Scientist: The target is a peptidase S26 domain-containing protein from an Actinomycetota bacterium.

Target sequence: MRIFDGVLRLFSIERARVKGPSMEPTLRDGQVIWVRMATEPISREHLEELRGRVVIIERDEMPGIYLIKRLEKVHGDLIWIEGDNKESDFGDLQHDSKKFDWLSRHTIKGFALRTFPRN

Starting minibinder: MTEEDREALEELREIFKEYGYSEEEAEELVEAWKKEYGLRYYLYLSDADSKYINVIIRRGGREYRVLVERR

Here is the predicted structure of the unmutated complex.
């Protein structure tokens, strides 16, 4: 499997702990998962393979803050991310594309190793 | 080693098998991961509002992510 063989050699595999409810019911607050953290920008080819996956986002506006969201849409170099928890209103704390709009693919810093099907 | 650690490593082995590695290969990969990462830590994945940031420190030629409370 091309994406995972290349990604496995280039990225650190890490244990990650989820904080907050935005990925409920898929992921719960406090849940531990395995992720792969990128050491290089995500290519367009790799991006297409990540469509629908759970991704890790870091924005330049909030360095050191890693968000966990689903990669809902891909359009060229742009991505649209949302949490799986569609029923909660996060207001000003909505830290996904509903607030940020489209983001650069380069904000993807990693991804969950399991697919975690929605619902 | 804690029970949480054992469960996580078993899950990692299963993940490697899902990625197409044989049982033997998956075991080798888990053992290599254990040997490479002697210090246990969690990457924190924030949601809406986080008091914590991940800071990378370098020690002994390795990188570690540690959690620091945001000011």
């Amino acid at each position: 499997m091309r994406i995972f063989d290349g990604v496995l050699r280039l990225f650190s595999i890490e244990r990650a702990r989820v904080k907050g409810p935005s990925m409920e019911p898929t992921l719960r607050d406090g849940q531990v998962i395995w992720v792969r953290m990128a050491t290089e920008p995500i290519s367009r080819e790799h991006l297409e393979e990540l469509r629908g996956r759970v991704v890790i986002i870091e924005r330049d506006e909030m360095p050191g803050i890693y968000l966990i969201k689903r990669l809902e849409k891909v359009h060229g170099d742009l991505i649209w991310i949302e949490g799986d928890n569609k029923e909660s209103d996060f207001g000003d704390l909505q830290h996904d594309s509903k607030k940020f709009d489209w983001l650069s693919r380069h904000t993807i810093k990693g991804f969950a190793l399991r697919t975690f099907p929605r619902n | 080693m804690t029970e949480e650690d054992r469960e996580a490593l078993e899950e990692l082995r299963e993940i490697f098998k899902e990625y197409g590695y044989s049982e033997e290969e998956a075991e080798e990969l888990v053992e290599a991961w254990k040997k490479e990462y002697g210090l246990r830590y969690y990457l924190y994945l924030s949601d809406a509002d986080s008091k914590y940031i991940n800071v990378i420190i370098r020690r002994g030629g390795r990188e570690y992510r540690v959690l620091v409370e945001r000011r």

Colleague: Every structure and outcome here is computed, and none has been confirmed by experiment.

Scientist: What does the binder variant E36R/I53K do?

Colleague: It is predicted to bind better than the start and becomes the incumbent. R36, in helix 2, grazes the target's F11, where glutamate had no steady partner. In strand 2, K53 keeps isoleucine's packing on target G64 but loses I65. These small changes don't clearly explain the gain.

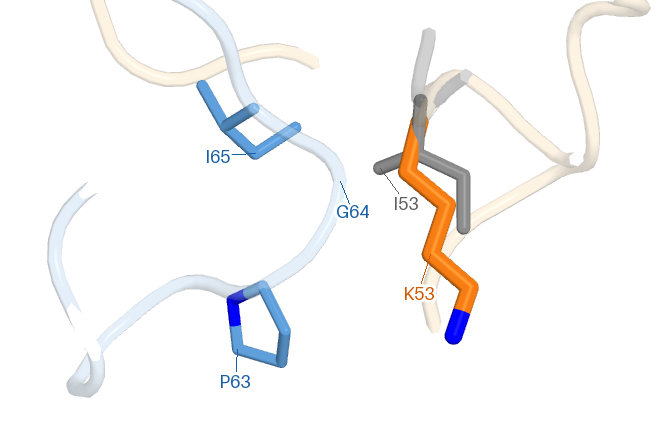
I53K beside target P63, G64 and I65, with the old side chain gray, the new one orange and target residues blue. In every panel, a dashed line is a polar contact in that particular model; a bond that most other predictions lack is treated as absent in the text.

Scientist: And L43F/A48E on top of that?

Colleague: Predicted binding improves, so both substitutions stay. In strand 1, F43 keeps leucine's backbone hydrogen bonds and packing, while its larger ring also reaches the side chains of target E14, R15 and V35. Loop residue 48 trades target L93 for a salt bridge with R59 and contacts with M62, H95 and F100. Either could be responsible.

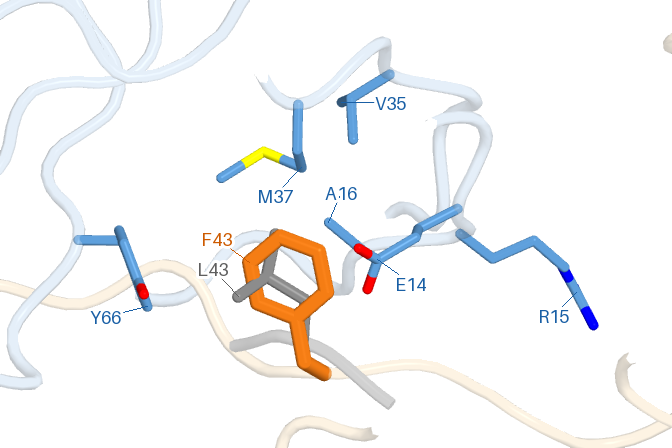
L43F among target E14, R15, A16, V35, M37 and Y66.

Scientist: What about E48G/R65V?

Colleague: This variant is predicted to bind worse than the incumbent. Glycine keeps only the backbone hydrogen bond to target H95. In strand 3, valine gives up arginine's salt bridge with target E14 and its contacts with M37 and Y66. Both sites may need reach and charge.

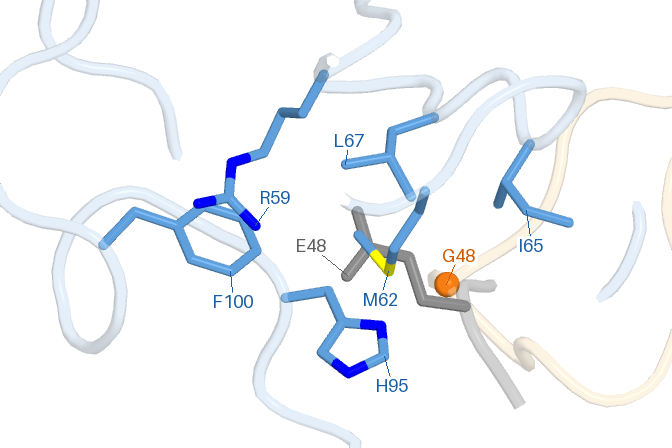
E48G near target R59, M62, H95 and F100.

Scientist: How does E4M/F43L fare?

Colleague: Worse, by prediction. Residue 4, in helix 1, only brushes the target either way. Leucine at 43 preserves the backbone pairing but loses the packing on target E14, R15 and V35, suggesting that the ring fills this surface more fully.

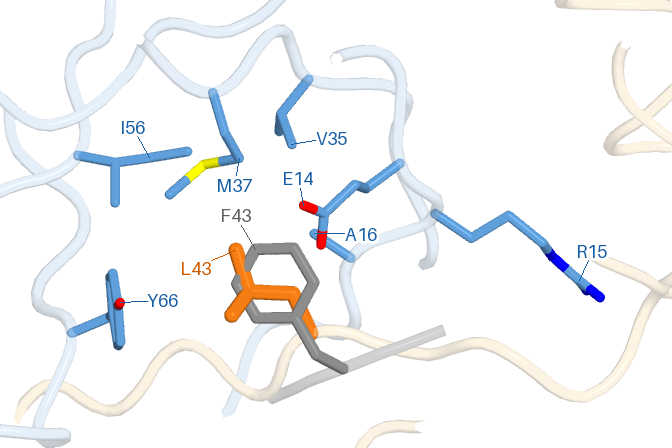
F43L with target E14, R15, V35 and M37.

Scientist: And I15N/L39M?

Colleague: It is predicted to bind far worse, with no reliable pose to inspect. The incumbent's I15, in helix 1, rests on target W34, L113 and R114, while loop residue L39 hardly meets target R15. Polar asparagine plausibly suits that largely hydrophobic patch poorly.

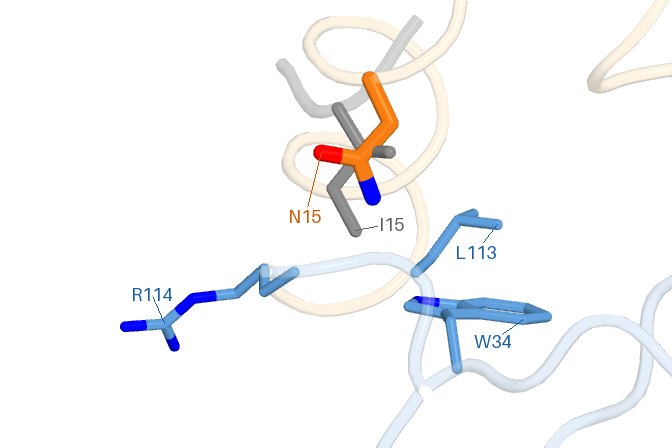
I15N by target W34, L113 and R114.

Scientist: What happens with Y19R/L45F?

Colleague: Predicted binding gets worse, and the binder shifts. In helix 1, R19 keeps tyrosine's hydrogen bond to the target's L113 backbone but loses its packing. In strand 1, L45 nestles among target A16, V18, I56, Y66 and I68, whereas F45 touches only K19 and loses the backbone pairing. The ring may be too bulky.

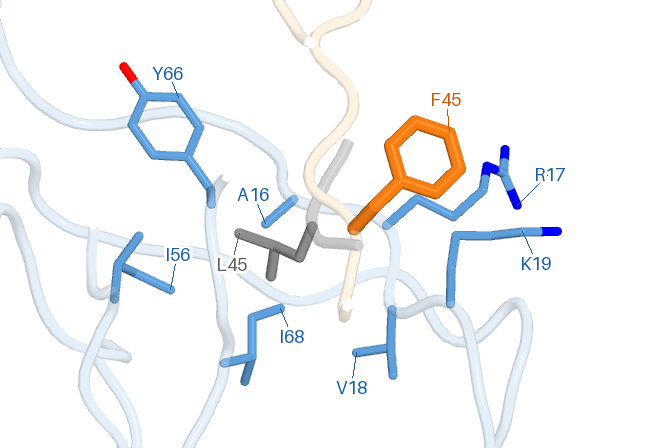
L45F near target A16, V18, K19, I56 and I68.

Scientist: How about E23D/S46M?

Colleague: It is predicted to bind better and takes over as the incumbent. Residue 23, in helix 2, has no lasting target contact either way. Loop residue 46 keeps its backbone pairing with target Y66 but moves its packing from K19 to I65, a plausible hydrophobic partner for methionine.

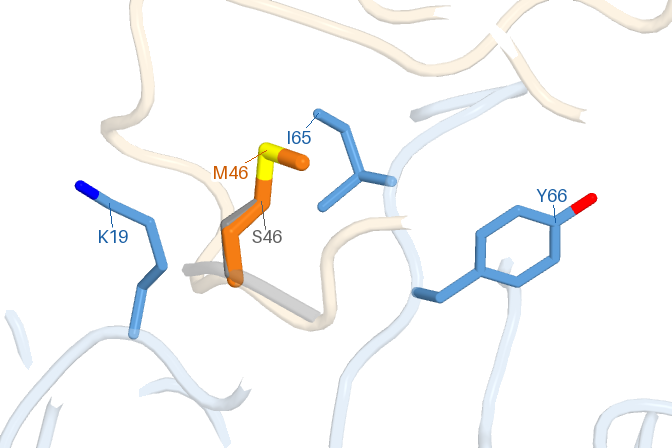
S46M with target K19, I65 and Y66.

Scientist: What does Y44E/N54H give?

Colleague: A variant predicted to bind far worse. Y44, in strand 1, lies against target R17 and K19, which glutamate scarcely reaches despite its complementary charge. In strand 2, H54 loses asparagine's hydrogen bonds to target G64 and its packing on Y66. Either loss could matter.

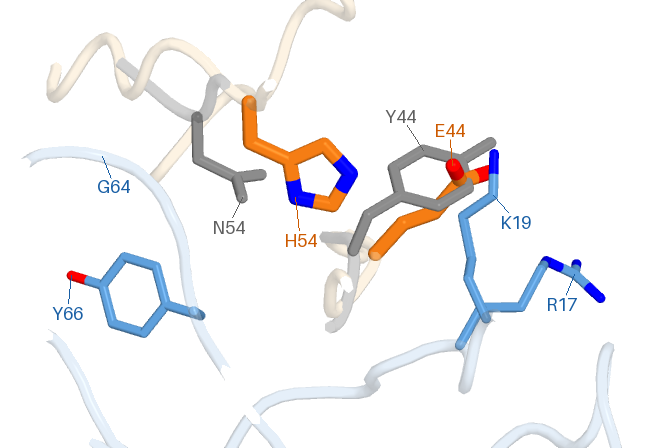
Y44E and N54H with target R17, K19, G64 and Y66.

Scientist: And L39R/Y41F, in the loop before strand 1?

Colleague: The prediction is for worse binding. R39 loses leucine's backbone hydrogen bond to target R15, perhaps through charge repulsion. F41 lacks the hydroxyl that lets tyrosine hydrogen-bond to target E14, and that packing disappears too.

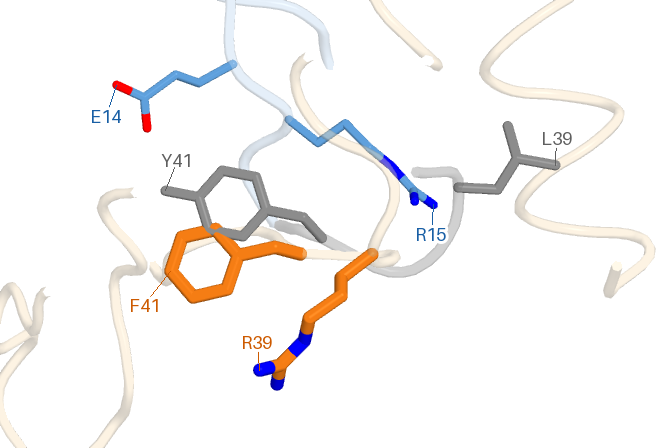
Y41F and L39R beside target E14 and R15.

Scientist: What comes of D5I/R65S?

Colleague: Predicted binding is far worse. Isoleucine in helix 1 cannot make aspartate's salt bridge with target R15, although binder E4 picks one up. Serine, like valine earlier, loses arginine's hold on target E14, M37 and Y66, again suggesting that position 65 needs a long, positive side chain.

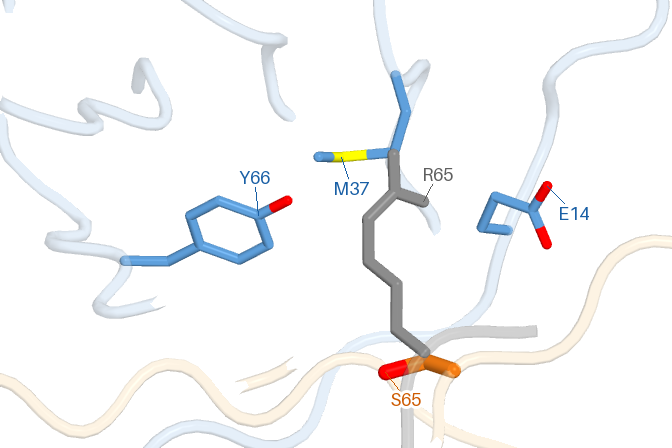
R65S near target E14, M37 and Y66.

Scientist: And Y19L/G20D?

Colleague: It is predicted to bind worse. Leucine touches target F4 but gives up tyrosine's packing on I3 and L113 and its hydrogen bond to the L113 backbone. Loop residue 20 loses only a faint contact with target R2, though replacing glycine may strain the turn.

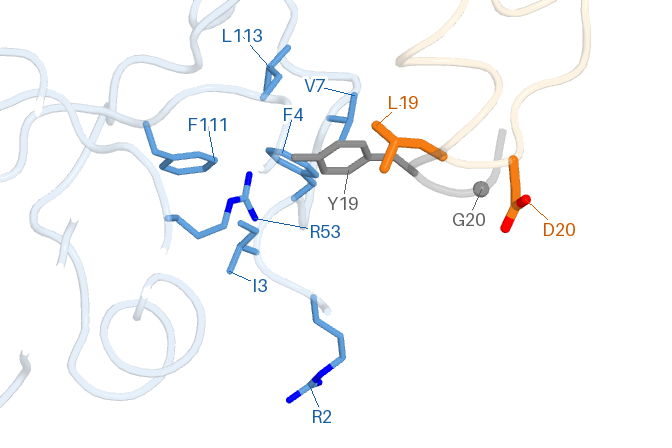
Y19L and G20D near target R2, I3, F4 and L113.

Scientist: Where does F43Q/D47Q land?

Colleague: It is predicted to bind worse than the incumbent. Q43 retains the backbone pairing but packs only on target Y66. Loop residue 47 exchanges its salt bridge with target K69 and contact with H95 for packing on K19, G20 and S22. Neutral glutamine seems to replace neither ring nor charge.

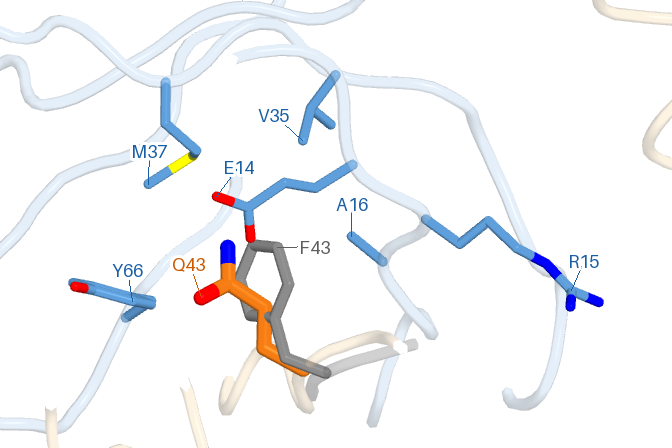
F43Q among target A16, V35, M37 and Y66.

Scientist: What about E48M/R70Q?

Colleague: Far worse binding is predicted. M48 lies on target L93, abandoning the R59 salt bridge and the packing on M62, H95 and F100. Residue 70, near the binder's end, makes only glancing contact either way. As with glycine, losing the acid at 48 is a likely cost.

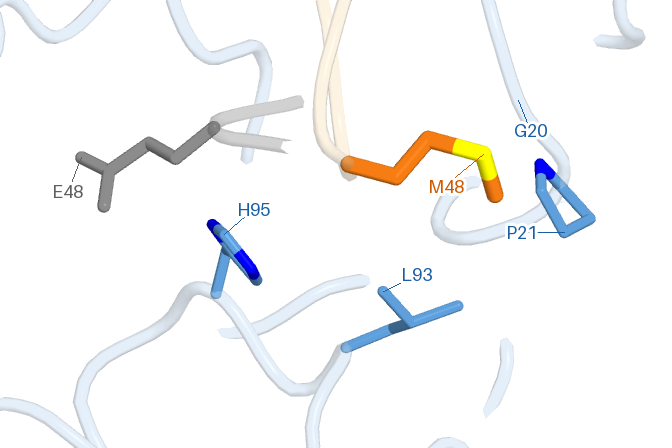
E48M near target G20, P21, L93 and H95, with the old binder laid onto the new pose.

Scientist: How does L12W/E14Y/D49Q do?

Colleague: It is predicted to bind far worse, and no trustworthy pose emerges. In the incumbent's helix 1, L12 packs on target W34 and E14 skims target R114; loop residue D49 touches target L93. Tryptophan might crowd W34, but the cause remains open.

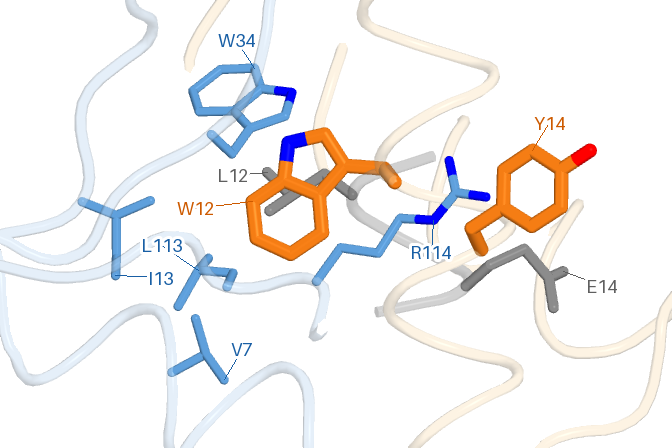
L12W and E14Y near target I13, W34 and R114.

Scientist: And L29A/R40E/N54H?

Colleague: This variant is predicted to bind far better, and all three substitutions join the incumbent. In helix 2, A29 settles against target L10, which leucine only grazed. Loop residue 40 has no steady partner, though an acid may suit the nearby target arginines. H54 keeps asparagine's hydrogen bonds and Y66 contact while adding packing on target G64. So histidine can fit here, unlike alongside Y44E, but no substitution earns the credit alone.

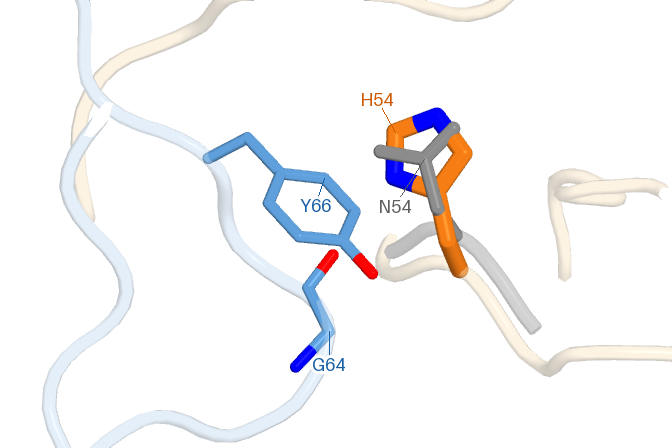
N54H beside target G64 and Y66.

Scientist: What does Y42H/Y44E do?

Colleague: Predicted binding becomes far worse. Loop residue 42 keeps target R15 and residue 44 keeps target K19, but both lose R17. Tyrosine's broad face probably supports these long basic side chains better than a smaller ring or an acid does.

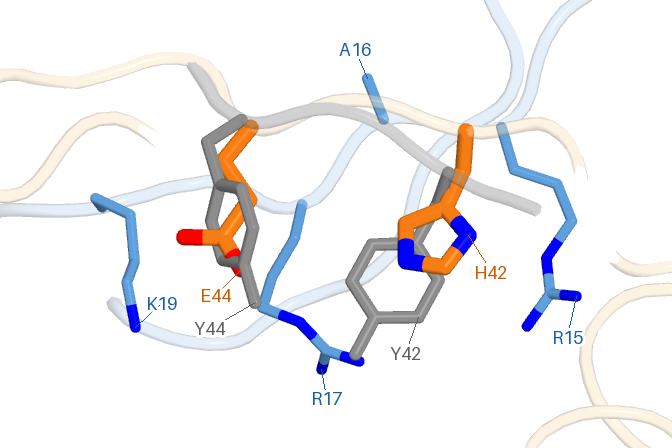
Y42H and Y44E with target R15, R17 and K19.

Scientist: And Y19M/Y44E?

Colleague: It too is predicted to bind far worse. M19 loses tyrosine's packing on target F4 and hydrogen bond to L113, merely brushing I3 and R36. E44 again loses target R17. Every variant with Y44E fares badly, which implicates it, although it never appears alone.

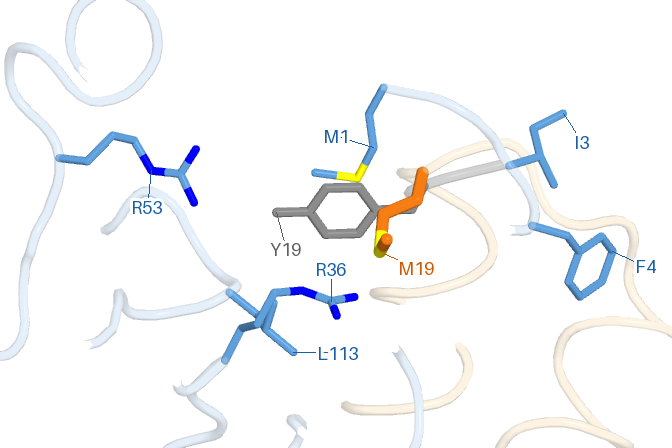
Y19M near target I3, F4, R36 and L113.

Scientist: What about E4L/E11S/Y42I?

Colleague: The prediction is far worse binding, without a dependable pose. In the incumbent's helix 1, E4 and E11 form salt bridges with target R17 and R114, respectively, while Y42 packs on target R15 and R17. Removing these acids and the ring together may leave the arginines poorly matched.

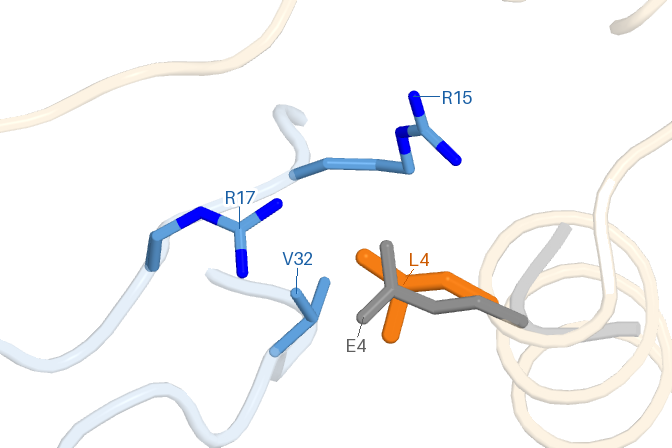
E4L by target R15, R17 and V32.

Scientist: And E18R/R36K?

Colleague: It is predicted to bind far worse. Reversing the charge at 18, in helix 1, breaks the salt bridge with target R114 and may repel it. K36 loses the packing on target F11, which arginine's flat end may suit better.

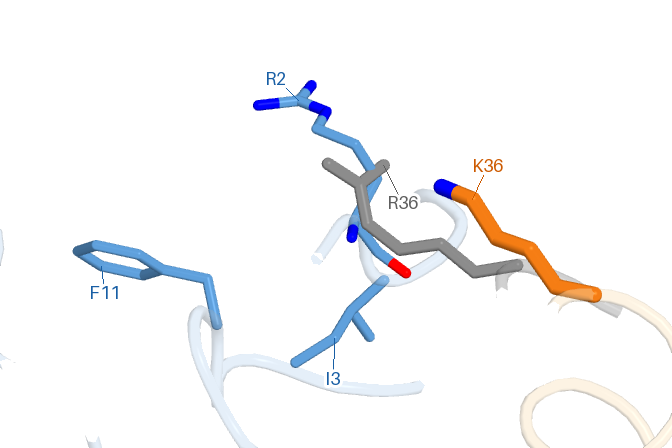
R36K with target R2, I3 and F11.

Scientist: Which design comes out best overall?

Colleague: The one carrying E23D/L29A/E36R/R40E/L43F/S46M/A48E/I53K/N54H, which is predicted to bind far better than the start.

Final sequence: MTEEDREALEELREIFKEYGYSDEEAEEAVEAWKKRYGLEYYFYLMDEDSKYKHVIIRRGGREYRVLVERR

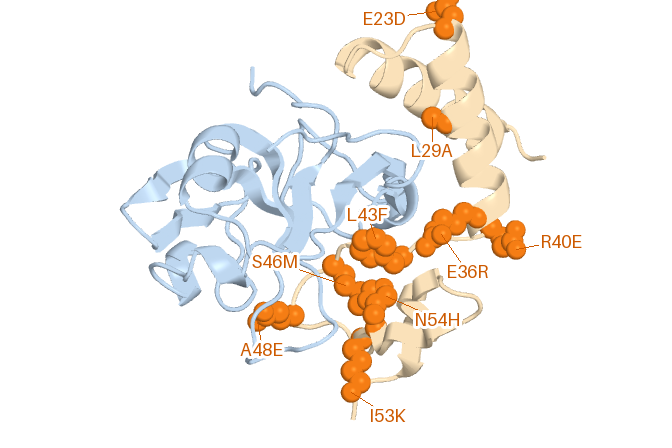
The whole final complex, with the target pale blue, the binder pale orange and side chains that differ from the start as orange spheres.

Scientist: So what does this target want from a binder?

Colleague: The predictions favor a strand whose residues 43 and 45 pair with the target's backbone at R15, R17 and K19. Phenylalanine suits the broad surface at binder position 43, and leucine the hydrophobic hollow at 45. Binder Y42 and Y44 lie against the basic side chains, with Y41 reaching target E14.

On the helices, they favor binder L12 and I15 against target W34, Y19 by target F4 and L113, and R36 on target F11. Charges should be complementary: acids at binder 4 and 5 for target R17 and R15, at 11 and 18 for R114, at 47 for K69 and at 48 for R59, plus binder R65 for target E14. Binder M46, A29 and H54 add packing in favored variants.

They disfavor removing or reversing those charges, replacing the interface aromatics, putting a polar residue at 15, or adding bulk at 12 or 45. Because substitutions always come in combination, each single-position preference remains an inference.